# Side-chain replacements in a minibinder against a transposase

The target was Bacillus transposase protein, from Streptococcus.

Target sequence: MGVTYSAAESKALIQAMTNNIQIANEITDRLSSGCDHLIASLDSGELQGAAYTAGKGLFTAIIIPSIKKLQAAIDAIQVELTTYSKGRCSDFQIRNPGS

Starting binder: SEEEEEALEEKEAKIITELVREALATAKKEGPSAADKIIKETEKKMDEVAKTPQIKKLVKLIKPVFKTLVLAAAN

This is the structural model for those sequences.
């Protein structure tokens, strides 16, 4: 319970979490766009045989799990950021449920 | 022959996949300062491995995604 954080430390933490969310969203968007191009190439028949199998394998085993991990990390940070912000405000209302 | 080219494609495809996995593991371990070097060295190795036309196409398609994956793993 870091309720004794200084105002400067709290602002720096919120900004760092916000920056991390922005970076993760940008990376996720770029991965999703790359996925769309790869899927289109796989569906077009441009790749055959071992090249097709490798492209599909990279998509299913690496790319999709990476996007899911990034989305989960973004969601977790957003929840933490929201909880931290609400906790700071609730400290002045005496009705803090202790989240 | 077609059989020999298919076998070479399979070997090349396996190496490309391993290069991607190794690069991502290295990026996760070494962090963002290493990302550019990892991308450049790995893409060079991909180009060296890709002898067959089909694998050359694969490499061209995956390079943009690969760069983003390395950045994600490093951060």
């Amino acid at each position: 319970m870091g309720v004794t954080y200084s105002a400067a430390e709290s602002k720096a933490l919120i900004q760092a979490m916000t920056n991390n969310i922005q970076i993760a969203n940008e990376i996720t968007d770029r991965l999703s766009s790359g996925c769309d191009h790869l899927i289109a190439s796989l569906d077009s028949g441009e790749l055959q045989g071992a090249a097709y199998t490798a492209g599909k394998g990279l998509f299913t085993a690496i790319i999709i799990p990476s996007i899911k991990k990034l989305q989960a990390a973004i969601d977790a940070i957003q929840v933490e950021l929201t909880t931290y912000s609400k906790g700071r405000c609730s400290d002045f209302q005496i009705r803090n449920p202790g989240s | 022959s077609e059989e020999e080219e298919e076998a070479l494609e399979e070997k090349e495809a396996k190496i490309i996949t391993e290069l991607v996995r190794e690069a991502l593991a290295t990026a996760k371990k070494e962090g963002p300062s290493a990302a550019d070097k990892i991308i450049k060295e790995t893409e060079k190795k991909m180009d060296e491995v890709a002898k067959t036309p089909q694998i050359k196409k694969l490499v061209k398609l995956i390079k943009p995604v690969f760069k983003t994956l390395v950045l994600a793993a490093a951060n």

All structures and outcomes here were computed rather than measured, with each replacement's effect inferred from a predicted interface.

## 1. Arg21Gln

Arg21, on the binder's first helix, rested against target Ile62. Replacing it with glutamine left computed binding about level. Gln21 only grazed that isoleucine, which binder Leu69 now reached, so the arginine's charge seemed dispensable. The starting design remained the current lead.

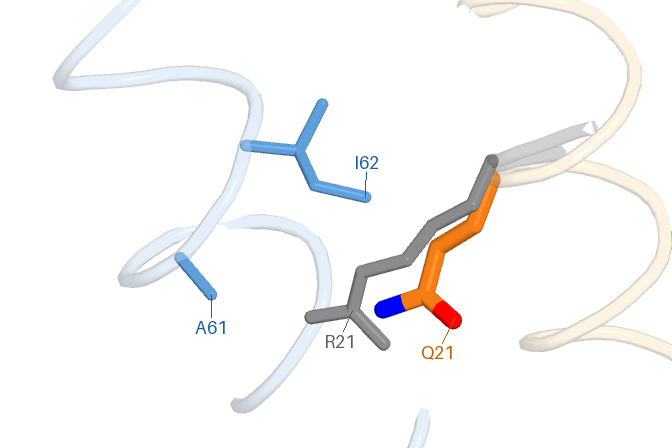
Arg21Gln near target Ala61 and Ile62, with the old side chain gray, the new one orange and target residues blue. In every panel, a dashed line is a polar contact in that particular model; some don't hold up in repeat predictions, and the text doesn't count them.

## 2. Ala13Gly

Binder Ala13, also on the first helix, sat against target Ala50. Computed binding hardly moved with glycine, and the replacement was not kept. Gly13 brushed target Ala54, binder Val20 gained target Ile62, and binder Gln54 slipped off target Leu47. The alanine's methyl group apparently contributed little.

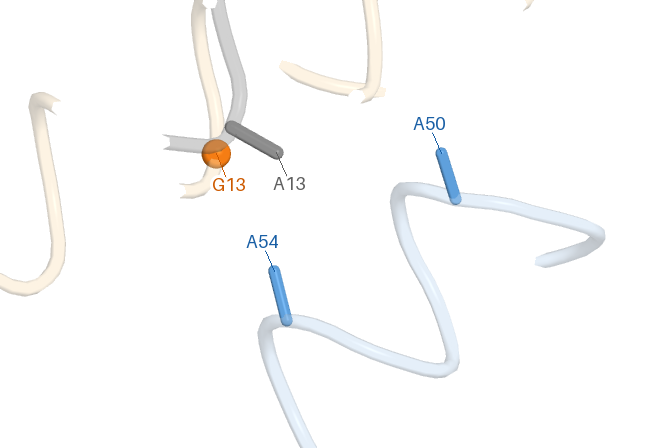
Ala13Gly beside target Ala50 and Ala54.

## 3. Val65Asn

On the binder's third helix, Val65 lay against target Gly34 and Ile63. Asparagine made no appreciable difference to computed binding, so valine stayed. Asn65 kept the same partners, suggesting that the site tolerated a polar side chain of similar size.

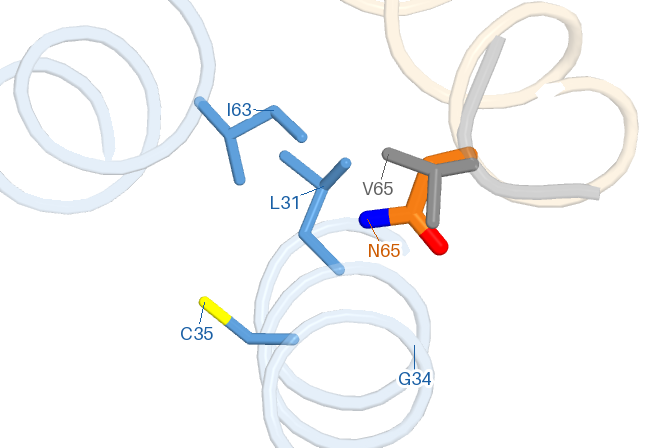
Val65Asn among target Leu31, Gly34, Cys35 and Ile63.

## 4. Thr68Glu

About a turn further along, binder Thr68 touched target Ile27 and Leu31. With glutamate, computed binding went up, making this design the current lead.

Glu68 lay along target Arg30 and Leu31 and formed a salt bridge with the arginine. Binder Leu71 also gained target Ile27, and binder Ala72 met target Leu70. Glutamate probably suited the site because its carbon stem could cover leucine while its acidic tip paired with a positive charge.

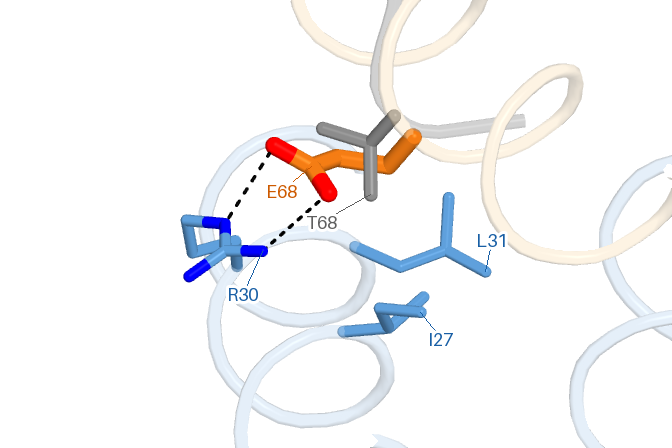
Thr68Glu with target Ile27, Arg30 and Leu31.

## 5. Glu9Gln + Arg21Tyr + Val65Arg

Binder Glu9 skimmed target Ala50, Arg21 met target Ile62, and Val65 contacted target Leu31, Gly34 and Ile63. Together, the replacements sent computed binding down and were dropped.

Gln9 lightly touched target Gln48 and Ala50, Tyr21 retained the isoleucine, and Arg65 lost Leu31. A long, charged arginine may have fitted poorly in that largely nonpolar patch, but its effect was not isolated.

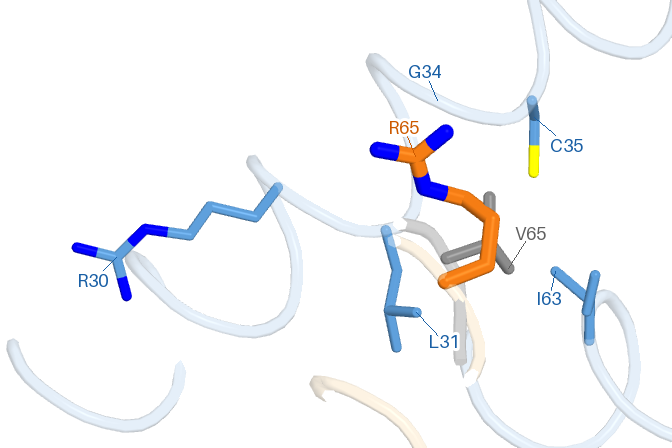
Val65Arg near target Arg30, Leu31, Gly34, Cys35 and Ile63.

## 6. Glu30Gln + Glu48Lys + Ala74Val

Binder Glu30, Glu48 and Ala74, on the first, second and third helices respectively, had no consistent contact with the target. Computed binding went up when they were replaced, and the combination became the current lead.

The new residues made no lasting contact either, so contacts did not explain the gain. A shift toward positive charge or an effect on the binder's fold could have mattered, but no single replacement could be credited.

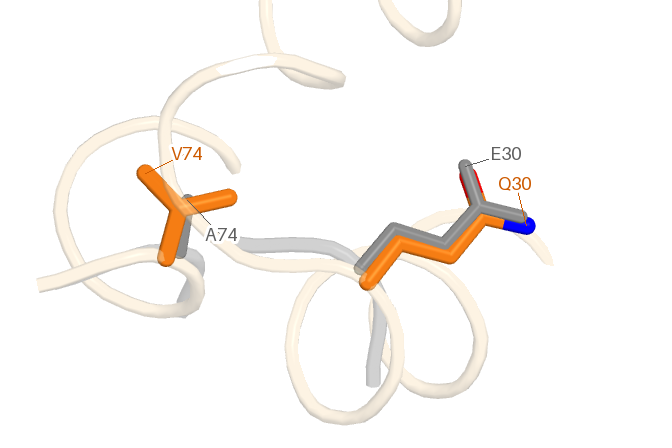
Glu30Gln and Ala74Val, with no target residue close enough to draw.

## 7. Arg21Lys

Binder Arg21 still leaned on target Ile62. Lysine gave essentially unchanged computed binding and was not adopted. It preserved the contact, presumably because either side chain could lay a carbon stem against isoleucine.

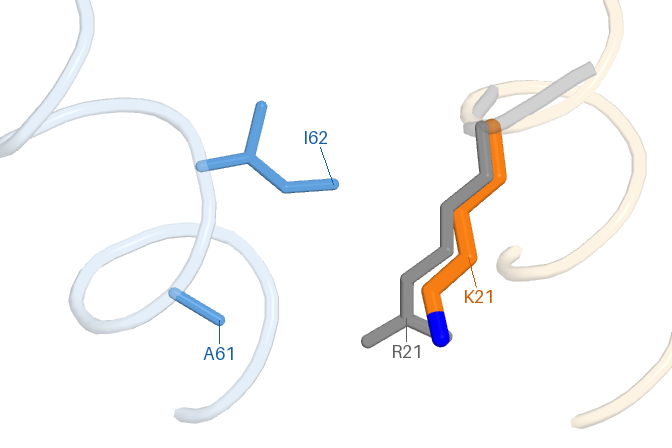
Arg21Lys near target Ala61 and Ile62.

## 8. Glu9Gln + Val65Ser + Leu71His

Binder Glu9 grazed target Ala50, Val65 rested on target Gly34 and Ile63, and Leu71 brushed target Ile27 and Arg30. Computed binding went down for this design, leaving the current lead in place.

Gln9 settled against Ala50, but Ser65 made only glancing contacts and His71 had no stable partner. Binder Ala72 also lost target Leu70. Looser packing along the third helix was a plausible cause, though the replacements could not be judged separately.

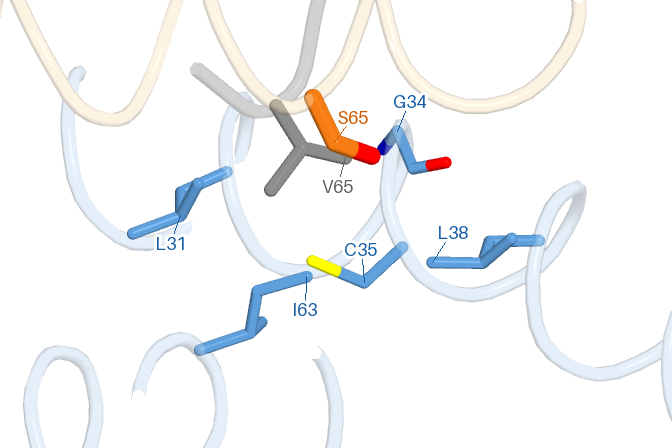
Val65Ser among target Leu31, Gly34, Cys35, Leu38 and Ile63.

## 9. Leu61Met

Leu61, on the binder's third helix, nestled against target Ser41 and Leu47. Methionine brought computed binding down, so leucine stayed. Met61 kept those partners and added target Glu46, so lost contacts did not account for the drop. Its flexible, unbranched chain may have fitted less snugly.

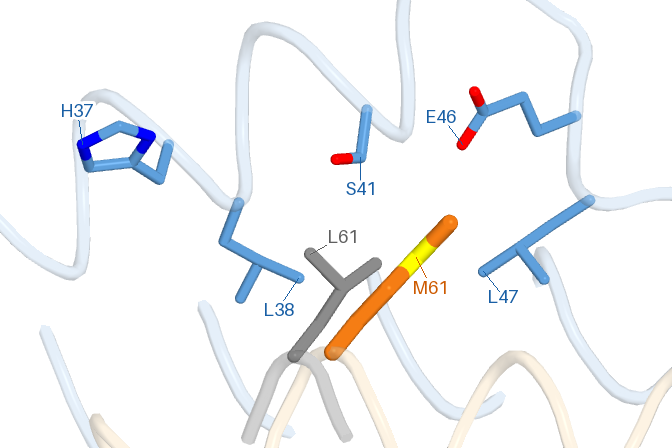
Leu61Met with target His37, Leu38, Ser41, Glu46 and Leu47.

## 10. Thr17Ile

From the binder's first helix, Thr17 just reached target Ala54 and Leu58. Computed binding held steady with isoleucine, which was not carried forward. Ile17 made fuller contact with both residues, but extra nonpolar packing here apparently added little.

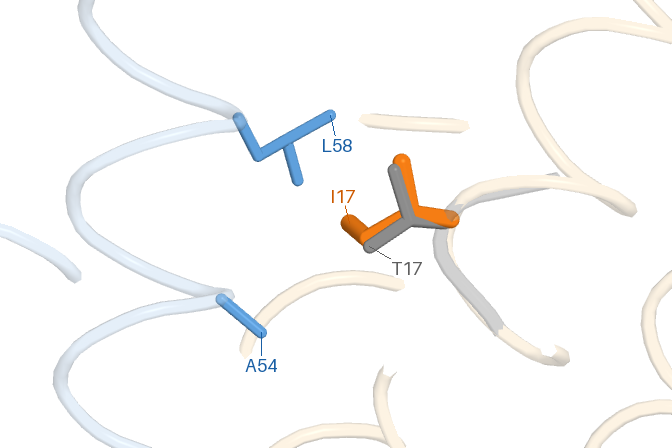
Thr17Ile beside target Ala54 and Leu58.

## 11. Val65Ile

Binder Val65 contacted target Gly34 and Ile63. Isoleucine, larger by a single carbon, sent computed binding up, and this design became the current lead.

Ile65 retained those partners and extended to target Cys35 and Leu38. Because glycine has no side chain, it can leave a hollow on a helix surface. Isoleucine probably filled this one more completely than valine or asparagine had.

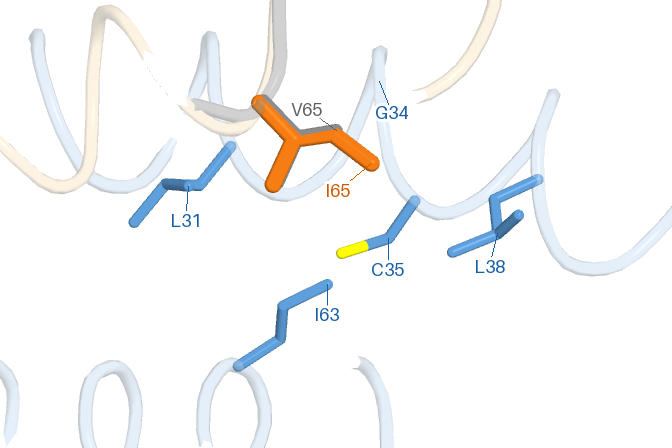
Val65Ile among target Leu31, Gly34, Cys35, Leu38 and Ile63.

## 12. Ala13Leu + Leu58Ile + Leu71Ala

Binder Ala13 touched target Ala50, binder Leu58 lay on target Leu47 and Ala51, and binder Leu71 met target Ile27. Computed binding went down sharply, and the design was discarded. The binder could not be placed reliably, so there were no trustworthy new contacts, and this design alone could not show which replacement was responsible.

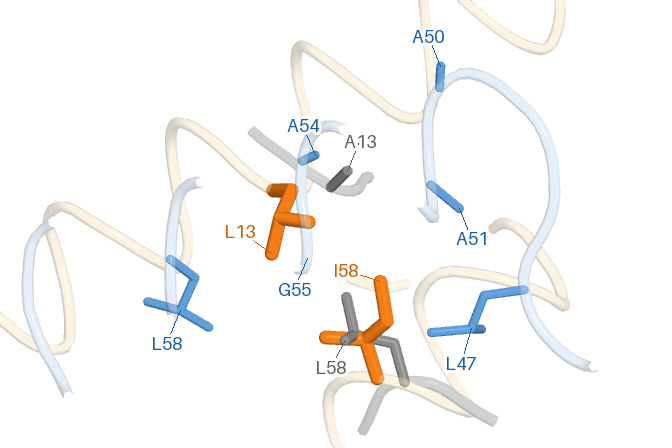
Leu58Ile and Ala13Leu near target Leu47, Ala50, Ala51, Ala54, Gly55 and Leu58.

## 13. Ala13Leu

Here only binder Ala13, the partner of target Ala50, was replaced. Computed binding went down steeply, and alanine stayed. Again the binder's placement was uncertain. Leu13 was therefore sufficient for a large loss, perhaps because the helices approached too closely to accommodate it. The separate effects of Leu58Ile and Leu71Ala remained unknown.

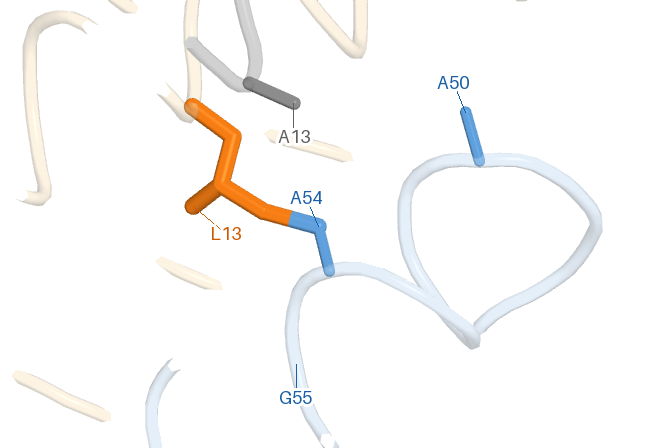
Ala13Leu near target Ala50, Ala54 and Gly55.

## 14. Glu68Val

Binder Glu68 lay against target Leu31 and Arg30, forming a salt bridge with the latter. With valine, computed binding went down, so glutamate was retained.

Val68 touched target Ile27, Arg30 and Leu31 but could not pair with a charge, and binder Leu71 lost Ile27. This mirrored the earlier threonine and supported the inference that the salt bridge mattered.

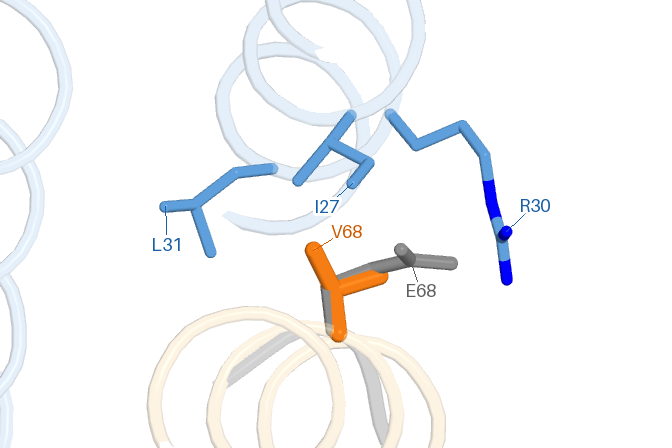
Glu68Val with target Ile27, Arg30 and Leu31.

## 15. Leu61Met

In the current lead, now carrying Ile65, binder Leu61 contacted target His37, Leu38, Ser41 and Leu47. Methionine again took computed binding down and was not kept.

Met61 gained target Glu46 but gave up His37 and Leu38, while binder Ile65 lost target Cys35. Leucine's branched shape seemed the better fit beside either valine or isoleucine.

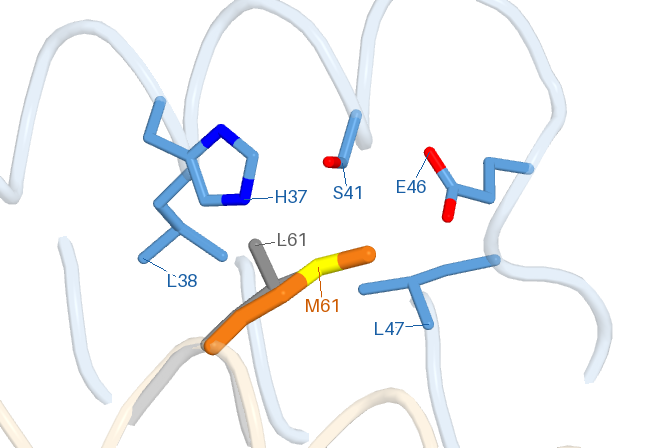
Leu61Met with target His37, Leu38, Ser41, Glu46 and Leu47.

## 16. Ala13Val

Valine was tried at binder Ala13, opposite target Ala50. Computed binding went down by a large margin, and the current lead stood.

Val13 met target Ala54 instead. Binder Val20 moved from target Leu58 to Ile62, and binder Leu58 lost target Ala51. Even this modest added bulk appeared to displace neighboring contacts.

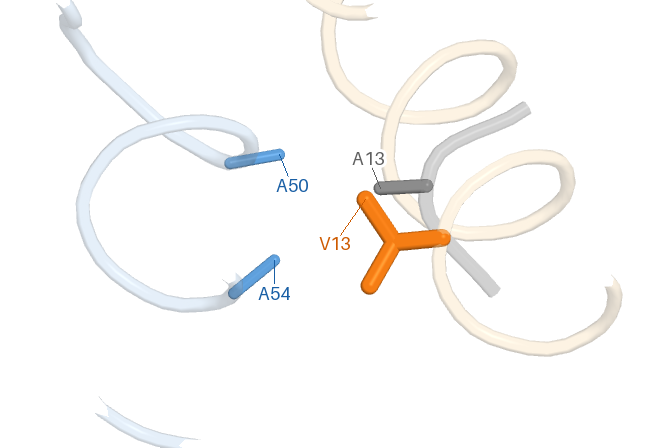
Ala13Val beside target Ala50 and Ala54.

## 17. Ala13Met

Flexible methionine next replaced binder Ala13, which rested on target Ala50. The design was set aside after computed binding went far down.

Met13 also shifted to target Ala54. Binder Gln54 lost its hydrogen bond to the backbone of target Glu46, and binder Leu61 left target Leu47. With glycine tolerated and leucine, valine and methionine all costly, size was the likely constraint.

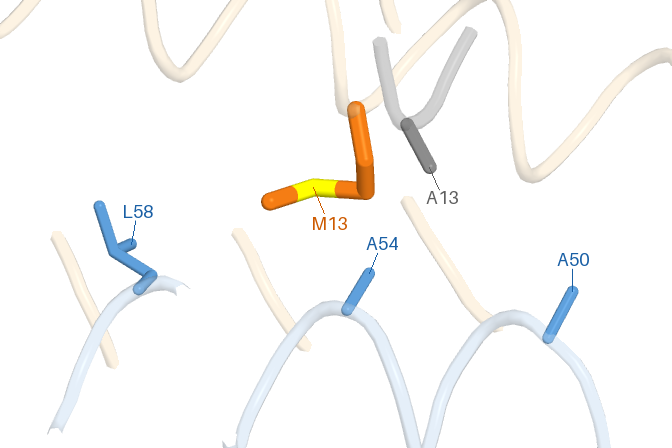
Ala13Met near target Ala50, Ala54 and Leu58.

## 18. Ile65Tyr

Binder Ile65 sat among target Gly34, Cys35, Leu38 and Ile63. Tyrosine drove computed binding down substantially and was not adopted.

Tyr65 retained only Gly34, and binder Leu61 lost target His37. The aromatic ring was probably too large for the hollow that isoleucine filled.

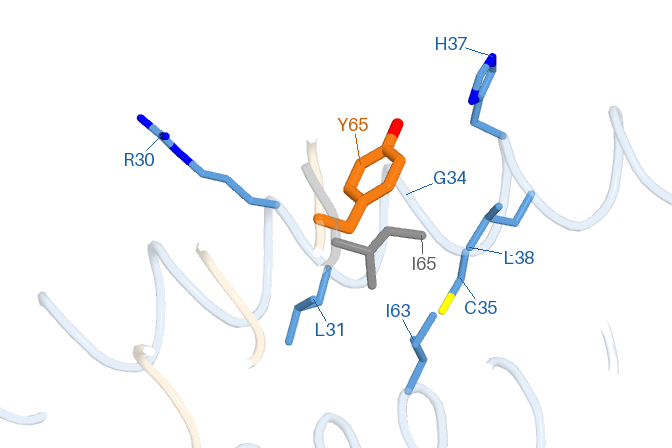
Ile65Tyr with target Arg30, Leu31, Gly34, Cys35, His37, Leu38 and Ile63.

## What the predictions favored

The best design overall was design 11, carrying Glu30Gln + Glu48Lys + Val65Ile + Thr68Glu + Ala74Val. Its computed binding was far above that of the starting design, and its interface was predicted with confidence.

Final binder: SEEEEEALEEKEAKIITELVREALATAKKQGPSAADKIIKETEKKMDKVAKTPQIKKLVKLIKPIFKELVLAAVN

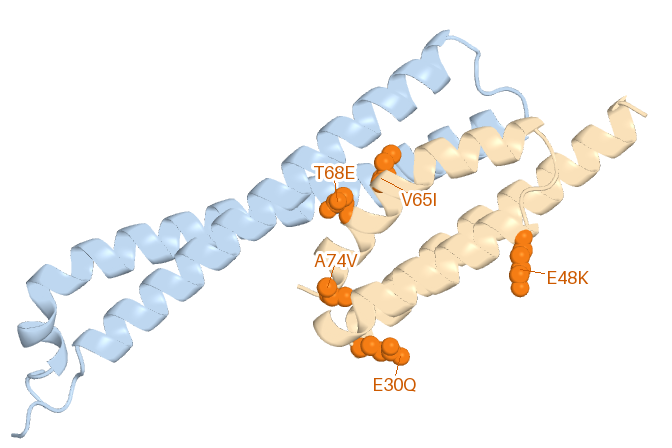
The final complex, with the target pale blue, the binder pale orange and side chains differing from the start as orange spheres.

The binder's third helix carried most of the modelled interface. The predictions favored leucine at binder position 61, against target His37, Leu38, Ser41 and Leu47; isoleucine at 65, over target Gly34; and glutamate at 68, paired with target Arg30.

Binder Ile55, Leu58, Ile62, Leu69 and Leu71 supplied further nonpolar contacts, and binder Gln54 hydrogen-bonded to the backbone of the target loop at Glu46 and Gln48. None was replaced alone, so their individual importance remained untested.

On the binder's first helix, Val20 covered target Leu58, and positions 17 and 21 tolerated the single replacements tried. Position 13, facing target Ala50, needed to stay as small as alanine or glycine.

Overall, the predictions favored closely fitted nonpolar side chains with a well-placed acidic one. They argued against added bulk at binder position 13, methionine at 61, a large aromatic ring at 65 and loss of the negative charge at 68.